# Substitutions in a nanobody against cytochrome b-c1 complex subunit 7

A helical valine, two positions from the chain's only cysteine, was the landmark of the site on the target, fungal cytochrome b-c1 complex subunit 7. All structures and outcomes here were computed, not measured.

Target sequence: MSAPHFASFIIKRPWLYRVFEPISKWYTNAAGYRKLGLKADDLIPEESDIVLQALKRLPPKEAYDRIFRIRRAVQCSVSHQLLPREEQTKPEEDVEYLGPIIREIEAEAKERADLESLSIKKRH

Starting nanobody: EVQLVESGGGLVQAGESLRLSCAASGSLSSMDIVGWYRQPPGKQREGVAAIAFTGITAYAESVKGRFAISKANAKNTVYLQMNSLRPEDTAVYYCKVFRGYGDYWGQGTQVTVSS

Predicted complex (target, then binder):
Amino acid sequence: MSAPHFASFIIKRPWLYRVFEPISKWYTNAAGYRKLGLKADDLIPEESDIVLQALKRLPPKEAYDRIFRIRRAVQCSVSHQLLPREEQTKPEEDVEYLGPIIREIEAEAKERADLESLSIKKRH
Amino acid sequence: EVQLVESGGGLVQAGESLRLSCAASGSLSSMDIVGWYRQPPGKQREGVAAIAFTGITAYAESVKGRFAISKANAKNTVYLQMNSLRPEDTAVYYCKVFRGYGDYWGQGTQVTVSS
Repeated sequence: MSAPHFASFIIKRPWLYRVFEPISKWYTNAAGYRKLGLKADDLIPEESDIVLQALKRLPPKEAYDRIFRIRRAVQCSVSHQLLPREEQTKPEEDVEYLGPIIREIEAEAKERADLESLSIKKRH
Repeated sequence: EVQLVESGGGLVQAGESLRLSCAASGSLSSMDIVGWYRQPPGKQREGVAAIAFTGITAYAESVKGRFAISKANAKNTVYLQMNSLRPEDTAVYYCKVFRGYGDYWGQGTQVTVSS
């Protein structure tokens, strides 16, 4: 019995990855913050220098839209209401807009640390 | 799971100030939205103020300029500073945390403002 390329087939077919993800996580996570018009990346903690740097790199429109979504979510909380269903965040709108920038900054920090390590070694 | 404890309520005269505290068991993450709600005698619960993890705030129109919400992340505590209190501010005040997929409520603290 042989199934060559089965793993390759799954990797090249992203919609199959939905089938293998934990169903309970998908249902519970997808419902909450989206009902307030938020994206998953809106919830990234602003507690590290890397995240703060990443926020400064956002295109001006993305930075404005992020603040708007958060203000709207806070207003919904004050009003004790959810957004109307048509205004709630749709799955296709929930894009990773901040995570990639964070990873770029982390990669830059690692590259700088590696170069500084080489500089130190030369002095010995 | 988060358990919330409100404190700082009491009886005060009109025009005075109170500061409510909402202490959370466990860590308040920067992704939480924390709000204050109140239930006046014989009325439905209404929103008062909320603060997001970014520090962005919102207020009910009836309290704008008089109340201020703030948070101390290191203490897992959210505050409501209530200035220029009026008799109509009399209510049970509740703290609520929204954590992306669920709400957590405190037990409430009584605020009574006499004229």

Residues were numbered sequentially along each chain, not by an antibody scheme. Each round altered the parent sequence, meaning the best nanobody so far.

## Round 1: Ala58 to Trp, Gly100 to His

Rings replaced small residues in the binding loops CDR2 and CDR3. The starting nanobody had no reliable placement on the target, so its contacts were unknown. The variant came out behind in the prediction and was also unplaced.

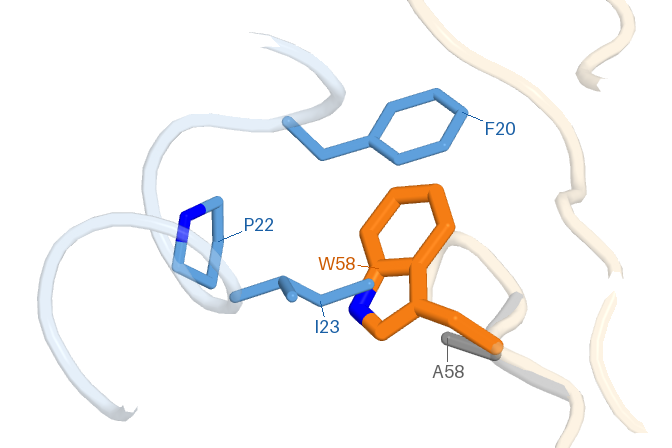
Ala58 to Trp (old side chain gray, new orange), with target Phe20, Pro22 and Ile23 in blue. Only one of the repeated predictions is pictured each time, with dashes for its possible hydrogen bonds; only those that persist from model to model count as bonds in the text.

## Round 2: Ile33 to Leu, Phe98 to Leu

These substitutions moved a side-chain branch in CDR1 and removed an aromatic ring from CDR3. The predicted effect was negative. Both positions stayed hydrophobic, so shape may have mattered, but no dependable structure showed how.

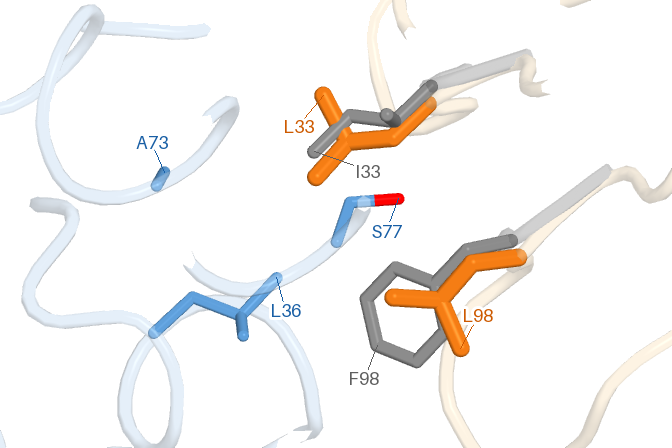
Ile33 to Leu and Phe98 to Leu, with target Leu36, Ala73 and Ser77.

## Round 3: Met31 to Thr, Gly100 to Tyr

A short polar residue replaced a CDR1 methionine, and a large aromatic one replaced the flexible CDR3 glycine. The pair was expected to hurt, and the binding geometry remained unresolved.

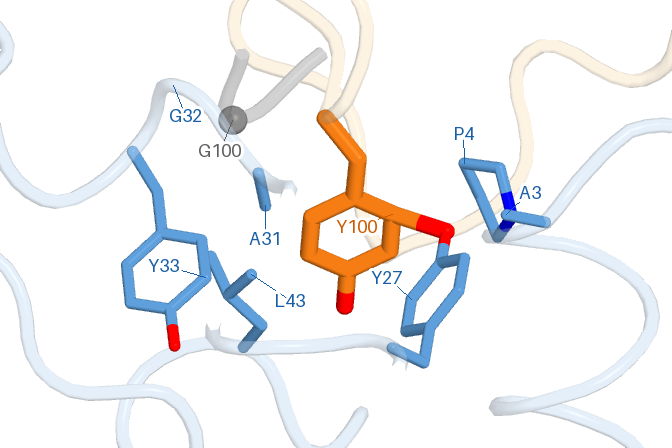
Gly100 to Tyr, with target residues including Tyr27, Tyr33 and Leu43.

## Round 4: Tyr59 to Ser, Gly100 to Glu

CDR2 lost a ring while CDR3 gained a negative charge. This variant was predicted to bind more weakly than the start, with no trustworthy contacts to explain why.

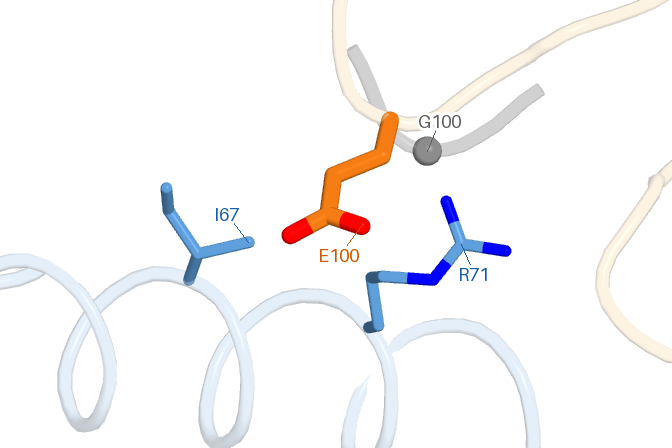
Gly100 to Glu, with target Ile67 and Arg71.

## Round 5: Ala52 to Phe, Gly100 to Gln

A phenyl ring entered CDR2 and a neutral amide entered CDR3. The variant fell behind in the prediction, its position uncertain. Every replacement of binder Gly100 had lost ground, though always alongside another substitution.

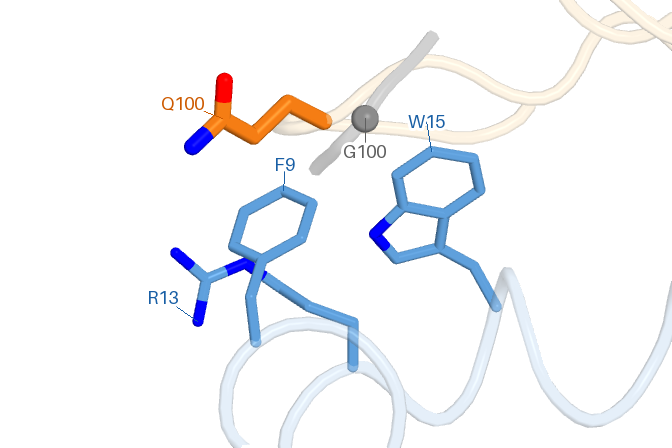
Gly100 to Gln, with target Phe9, Arg13 and Trp15.

## Round 6: Ala50 to Val, Tyr101 to Leu

A CDR2 alanine grew by two methyl groups, and a CDR3 tyrosine became aliphatic. The modelled interface improved, and this variant became the parent sequence.

The nanobody now took a defined position. Its Val50 lay against target Val74, Ser77 and Val78, and its Leu101 against target Val19 and Phe20. Matching nonpolar surfaces probably helped, although neither substitution was tested alone.

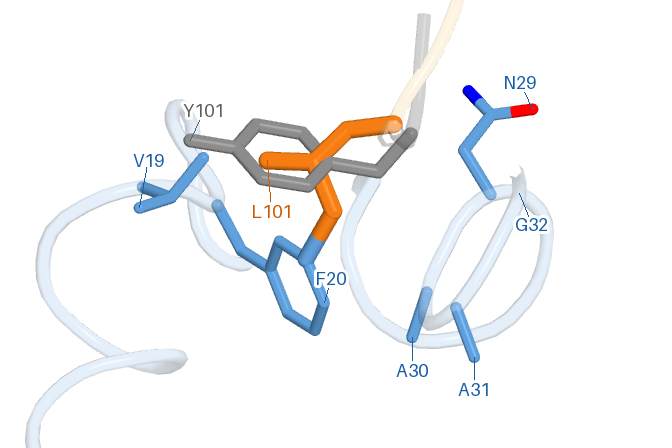
Tyr101 to Leu, with target Val19, Phe20 and Asn29 through Gly32.

## Round 7: Phe53 to Met, Thr54 to Ala

Both original CDR2 residues rested against target Glu46. The predicted effect was strongly negative, and the defined placement was lost. A flexible methionine and a small alanine may have covered the glutamate's carbon chain less well.

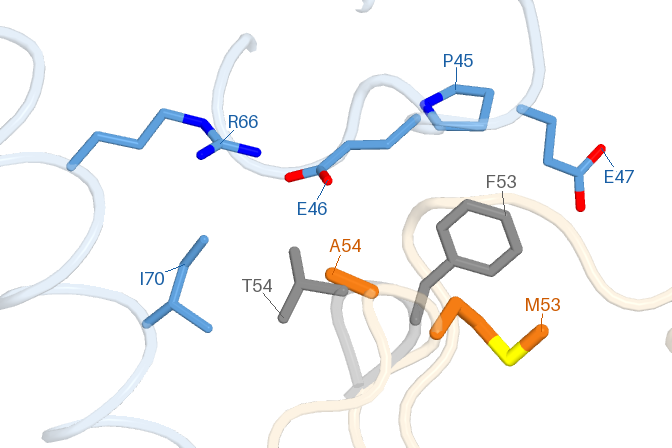
Phe53 to Met and Thr54 to Ala, with target Glu46, Arg66 and Ile70.

## Round 8: Thr54 to Phe, Leu101 to Tyr

Binder Thr54 had touched target Glu46, and binder Leu101 had met target Val19 and Phe20. The variant came out far behind in the prediction and could not be placed reliably. Bulk at position 54 or the returning hydroxyl at 101 could have been responsible.

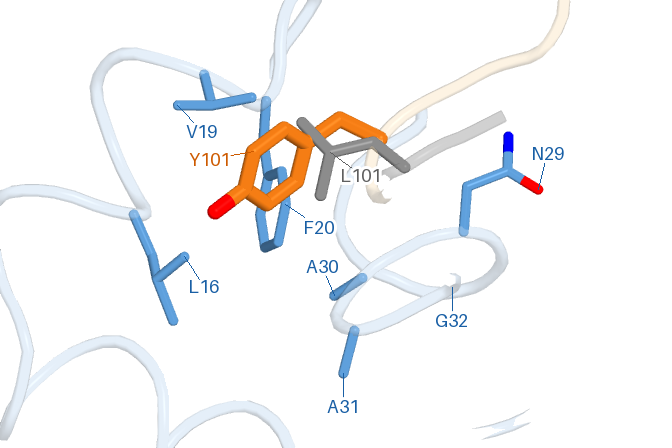
Leu101 to Tyr, with target Leu16, Val19 and Phe20.

## Round 9: Ile56 to Val, Leu101 to Ala

Two binder side chains were shortened: Ile56, which lay across target Ile70, Arg71 and Val74, and Leu101, beside target Val19 and Phe20. The modelled interface deteriorated sharply. No clear docking remained, plausibly because less hydrophobic surface was available to bury.

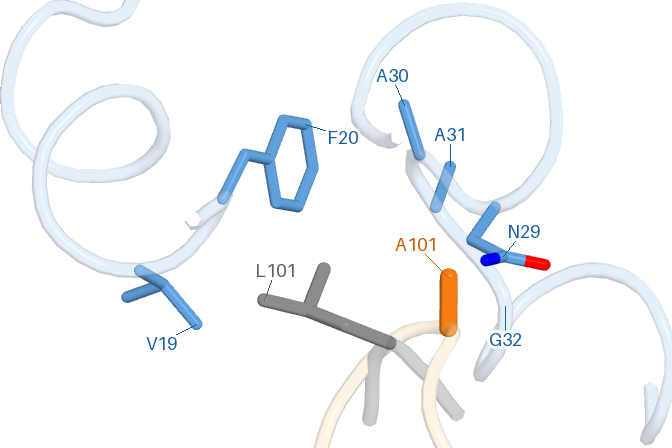
Leu101 to Ala, with target Val19, Phe20 and Asn29 through Gly32.

## Round 10: Ala52 to Phe, Ala58 to Val

Binder Ala52 only grazed target Ile70 and Val74, while binder Ala58 sat against target Val74 and Val78. Enlarging both was expected to hurt considerably. The placement became uncertain, suggesting little spare room between CDR2 and this helix.

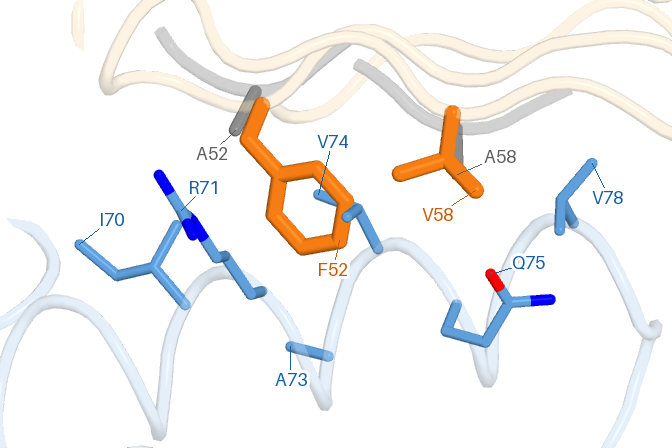
Ala52 to Phe and Ala58 to Val, with target Ile70, Val74 and Val78.

## Round 11: Thr54 to Glu, Ile56 to Tyr

The threonine had adjoined target Glu46, and the isoleucine target Ile70, Arg71 and Val74. The variant was predicted to bind much more weakly and had no settled orientation. Repulsion between the two glutamates, or a poorly fitting tyrosine, was a possible cause.

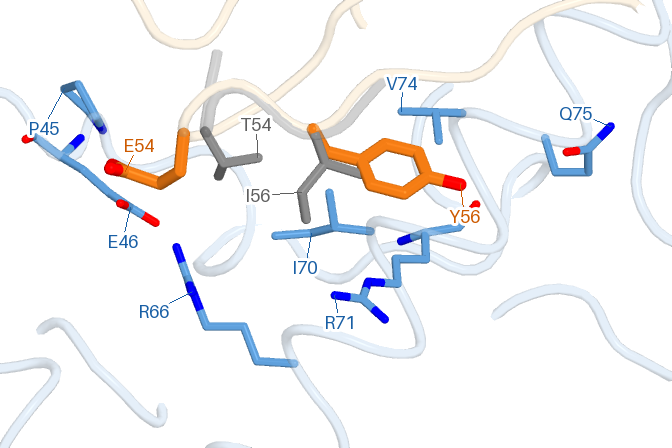
Thr54 to Glu and Ile56 to Tyr, with target Glu46, Ile70, Arg71 and Val74.

## Round 12: Ala52 to Phe, Leu101 to Tyr

Aromatic residues replaced the alanine that skimmed target Ile70 and Val74 and the leucine that contacted target Val19 and Phe20. The predicted effect was large and negative, leaving no assignable contacts. Both substitutions had appeared in earlier losing pairs, but their separate costs remained unknown.

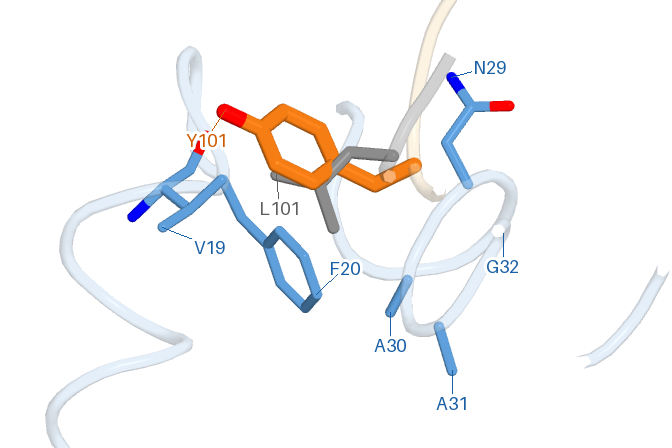
Leu101 to Tyr, shown with target Val19, Phe20 and Asn29 through Gly32.

## Round 13: Phe53 to Tyr, Phe98 to Glu

Binder Phe53 leaned on target Glu46, and binder Phe98 covered target Gly32, Tyr33 and Leu36. The modelled interface deteriorated greatly and lost its definition. Placing a charge on a largely nonpolar patch was a likely penalty, though the added hydroxyl at position 53 could also have contributed.

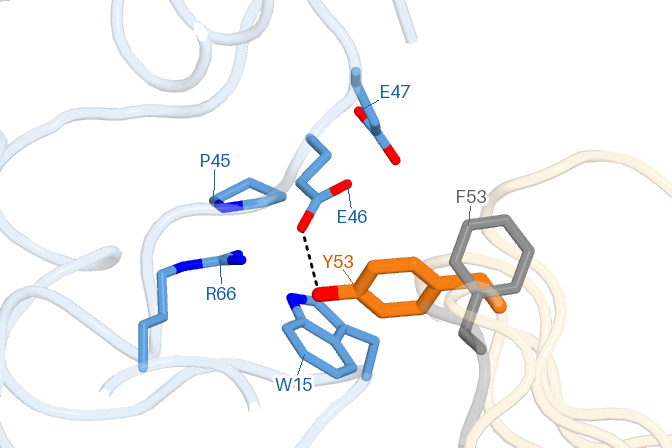
Phe53 to Tyr, with target Pro45, Glu46, Glu47 and Arg66.

## Round 14: Ser30 to Asp, Ile56 to Arg

Charged residues replaced a serine touching target Pro45 and the isoleucine on target Ile70, Arg71 and Val74. The variant finished far behind in the prediction, without a credible placement. Like charges may have clashed, with the aspartate near target Glu46 and Glu47 and the arginine near target Arg71.

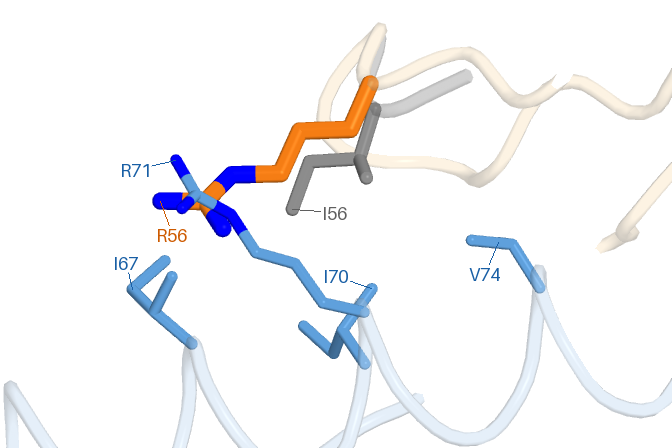
Ile56 to Arg, with target Ile67, Ile70, Arg71 and Val74.

## Round 15: Ser27 to Arg, Thr54 to Ile

Binder Ser27 had no consistent target contact, whereas binder Thr54 lay against target Glu46. The variant was predicted to bind more tightly, and both substitutions joined the parent sequence.

Binder Ile54 kept the contact with target Glu46 and also reached target Ile70, so a longer nonpolar branch probably suited this spot. Binder Arg27 found no persistent partner in this model, although its charge could still have contributed.

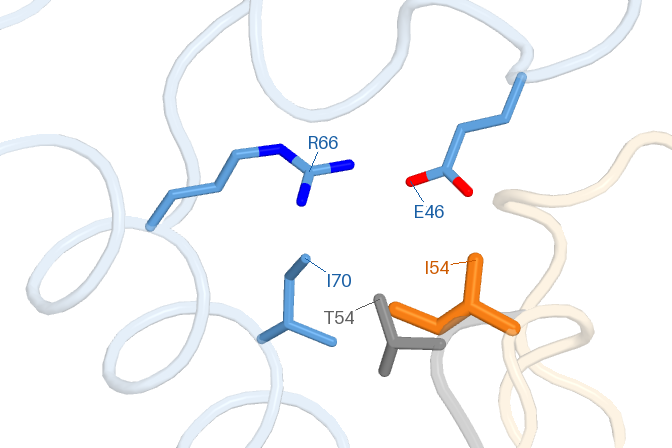
Thr54 to Ile, with target Glu46, Arg66 and Ile70.

## Round 16: Asp32 to Ile, Leu101 to Phe

In the updated parent sequence, Asp32 made no lasting target contact, and Leu101 now only brushed target Asn29 through Gly32. The predicted effect was strongly positive, and both substitutions were carried forward.

The nanobody shifted, with its Ile32 against target Leu43 and its Phe101 against target Met1 and Tyr33. Binder Ser29 gained a hydrogen bond to target Glu47, and binder Ile33 reached target Val74. In exchange, binder Ser30 lost a hydrogen bond to the backbone of target Glu46, and binder Met31 and Ile56 left target Leu43 and Ile70, respectively.

Trading an unpaired charge for hydrophobic contact and bringing two aromatic rings together were both plausible benefits, but neither could be separated from the overall shift.

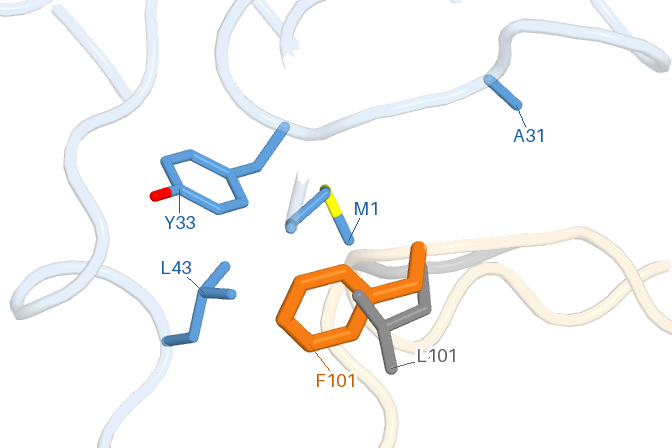
Leu101 to Phe, with target Met1, Ala31, Tyr33 and Leu43.

## Round 17: Ser29 to Asp, Ile33 to Tyr

Binder Ser29 had hydrogen-bonded to target Glu47, and binder Ile33 had fitted against target Ala73, Val74 and Ser77. The pair was expected to hurt substantially.

Binder Asp29 lost that bond and merely skimmed target Pro45, consistent with repulsion between acids. Binder Tyr33 contacted target Leu36 and hydrogen-bonded to target Ser77, while binder Ile56 exchanged target Val74 for Ile70. The new bond apparently did not offset the losses at target Glu47 and Val74.

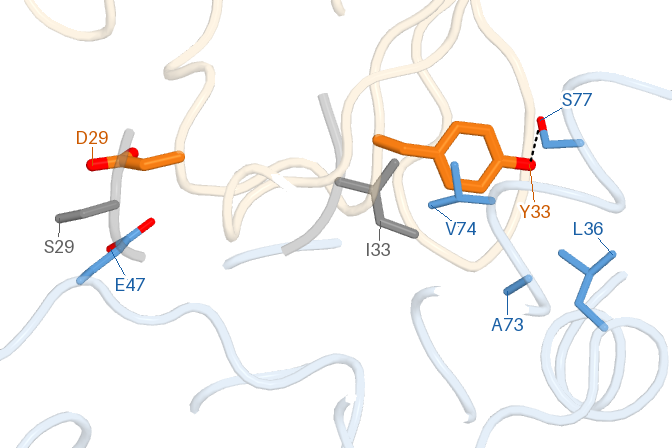
Ser29 to Asp and Ile33 to Tyr, with target Leu36, Glu47, Val74 and Ser77.

## Round 18: Val50 to Tyr, Ile56 to Ala

Binder Val50 nestled against target Val74, Ser77 and Val78, and binder Ile56 against target Arg71 and Val74. The modelled interface deteriorated severely, leaving no reliable arrangement. Crowding at one position and a gap at the other could each have disturbed the fit.

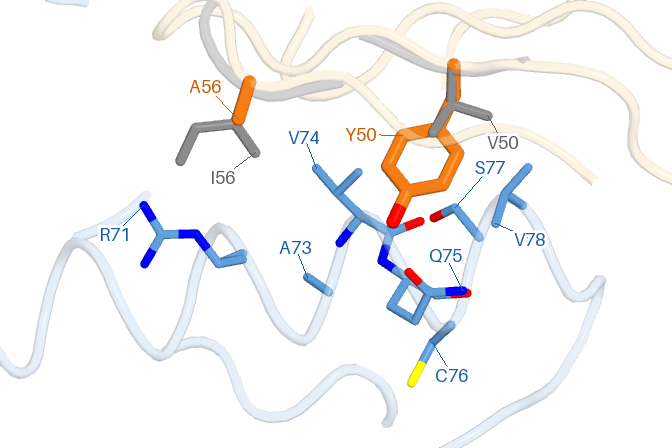
Val50 to Tyr and Ile56 to Ala, with target Arg71, Val74, Ser77 and Val78.

## The resulting design

The round 16 variant was the best overall and came out far ahead of the start in the prediction. It carried Ser27 to Arg, Asp32 to Ile, Ala50 to Val, Thr54 to Ile and Tyr101 to Phe, the last by way of leucine.

Final sequence: EVQLVESGGGLVQAGESLRLSCAASGRLSSMIIVGWYRQPPGKQREGVAVIAFIGITAYAESVKGRFAISKANAKNTVYLQMNSLRPEDTAVYYCKVFRGFGDYWGQGTQVTVSS

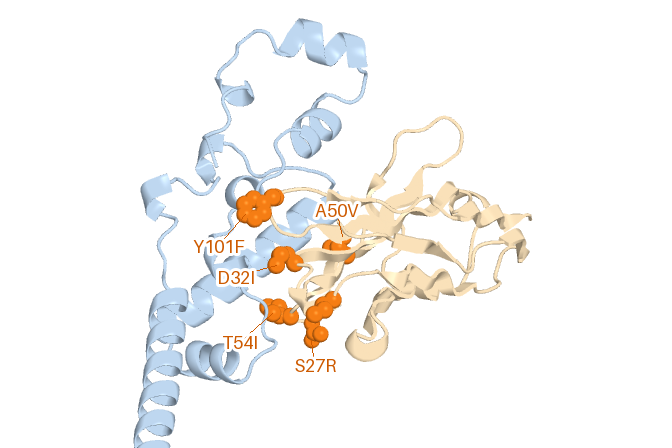
The whole final complex, with the target pale blue, the binder pale orange and side chains that differ from the start as orange spheres.

## What the predictions favored

The predictions favored closely fitted aliphatic side chains around target Val74, supplied by binder Ile33, Val50, Ile56 and Ala58. Nearby, binder Phe53 and Ile54 spanned target Glu46 and Ile70, and binder Ile32 covered target Leu43.

Aromatic residues suited the region around target Tyr33, which met binder Phe98 and Phe101 and formed a backbone-to-backbone hydrogen bond with binder Gly100. In the nanobody framework, Tyr37 and Trp105 touched target His80, and Tyr37 also hydrogen-bonded to the backbone of target Ser77. Acidic target Glu47 was matched by a hydrogen-bond donor, binder Ser29, and in the final model by a salt bridge from binder Arg27.

Because all substitutions came in pairs, preferences at single positions remained inferences. With that limit, the predictions argued against acids at binder positions 29, 30, 54 and 98, rings at 33, 50, 52 and 58, and replacing Gly100 or Ile56. They favored nonpolar side chains sized to the helix, phenylalanines in CDR3, and neutral polar or positive groups facing target Glu47.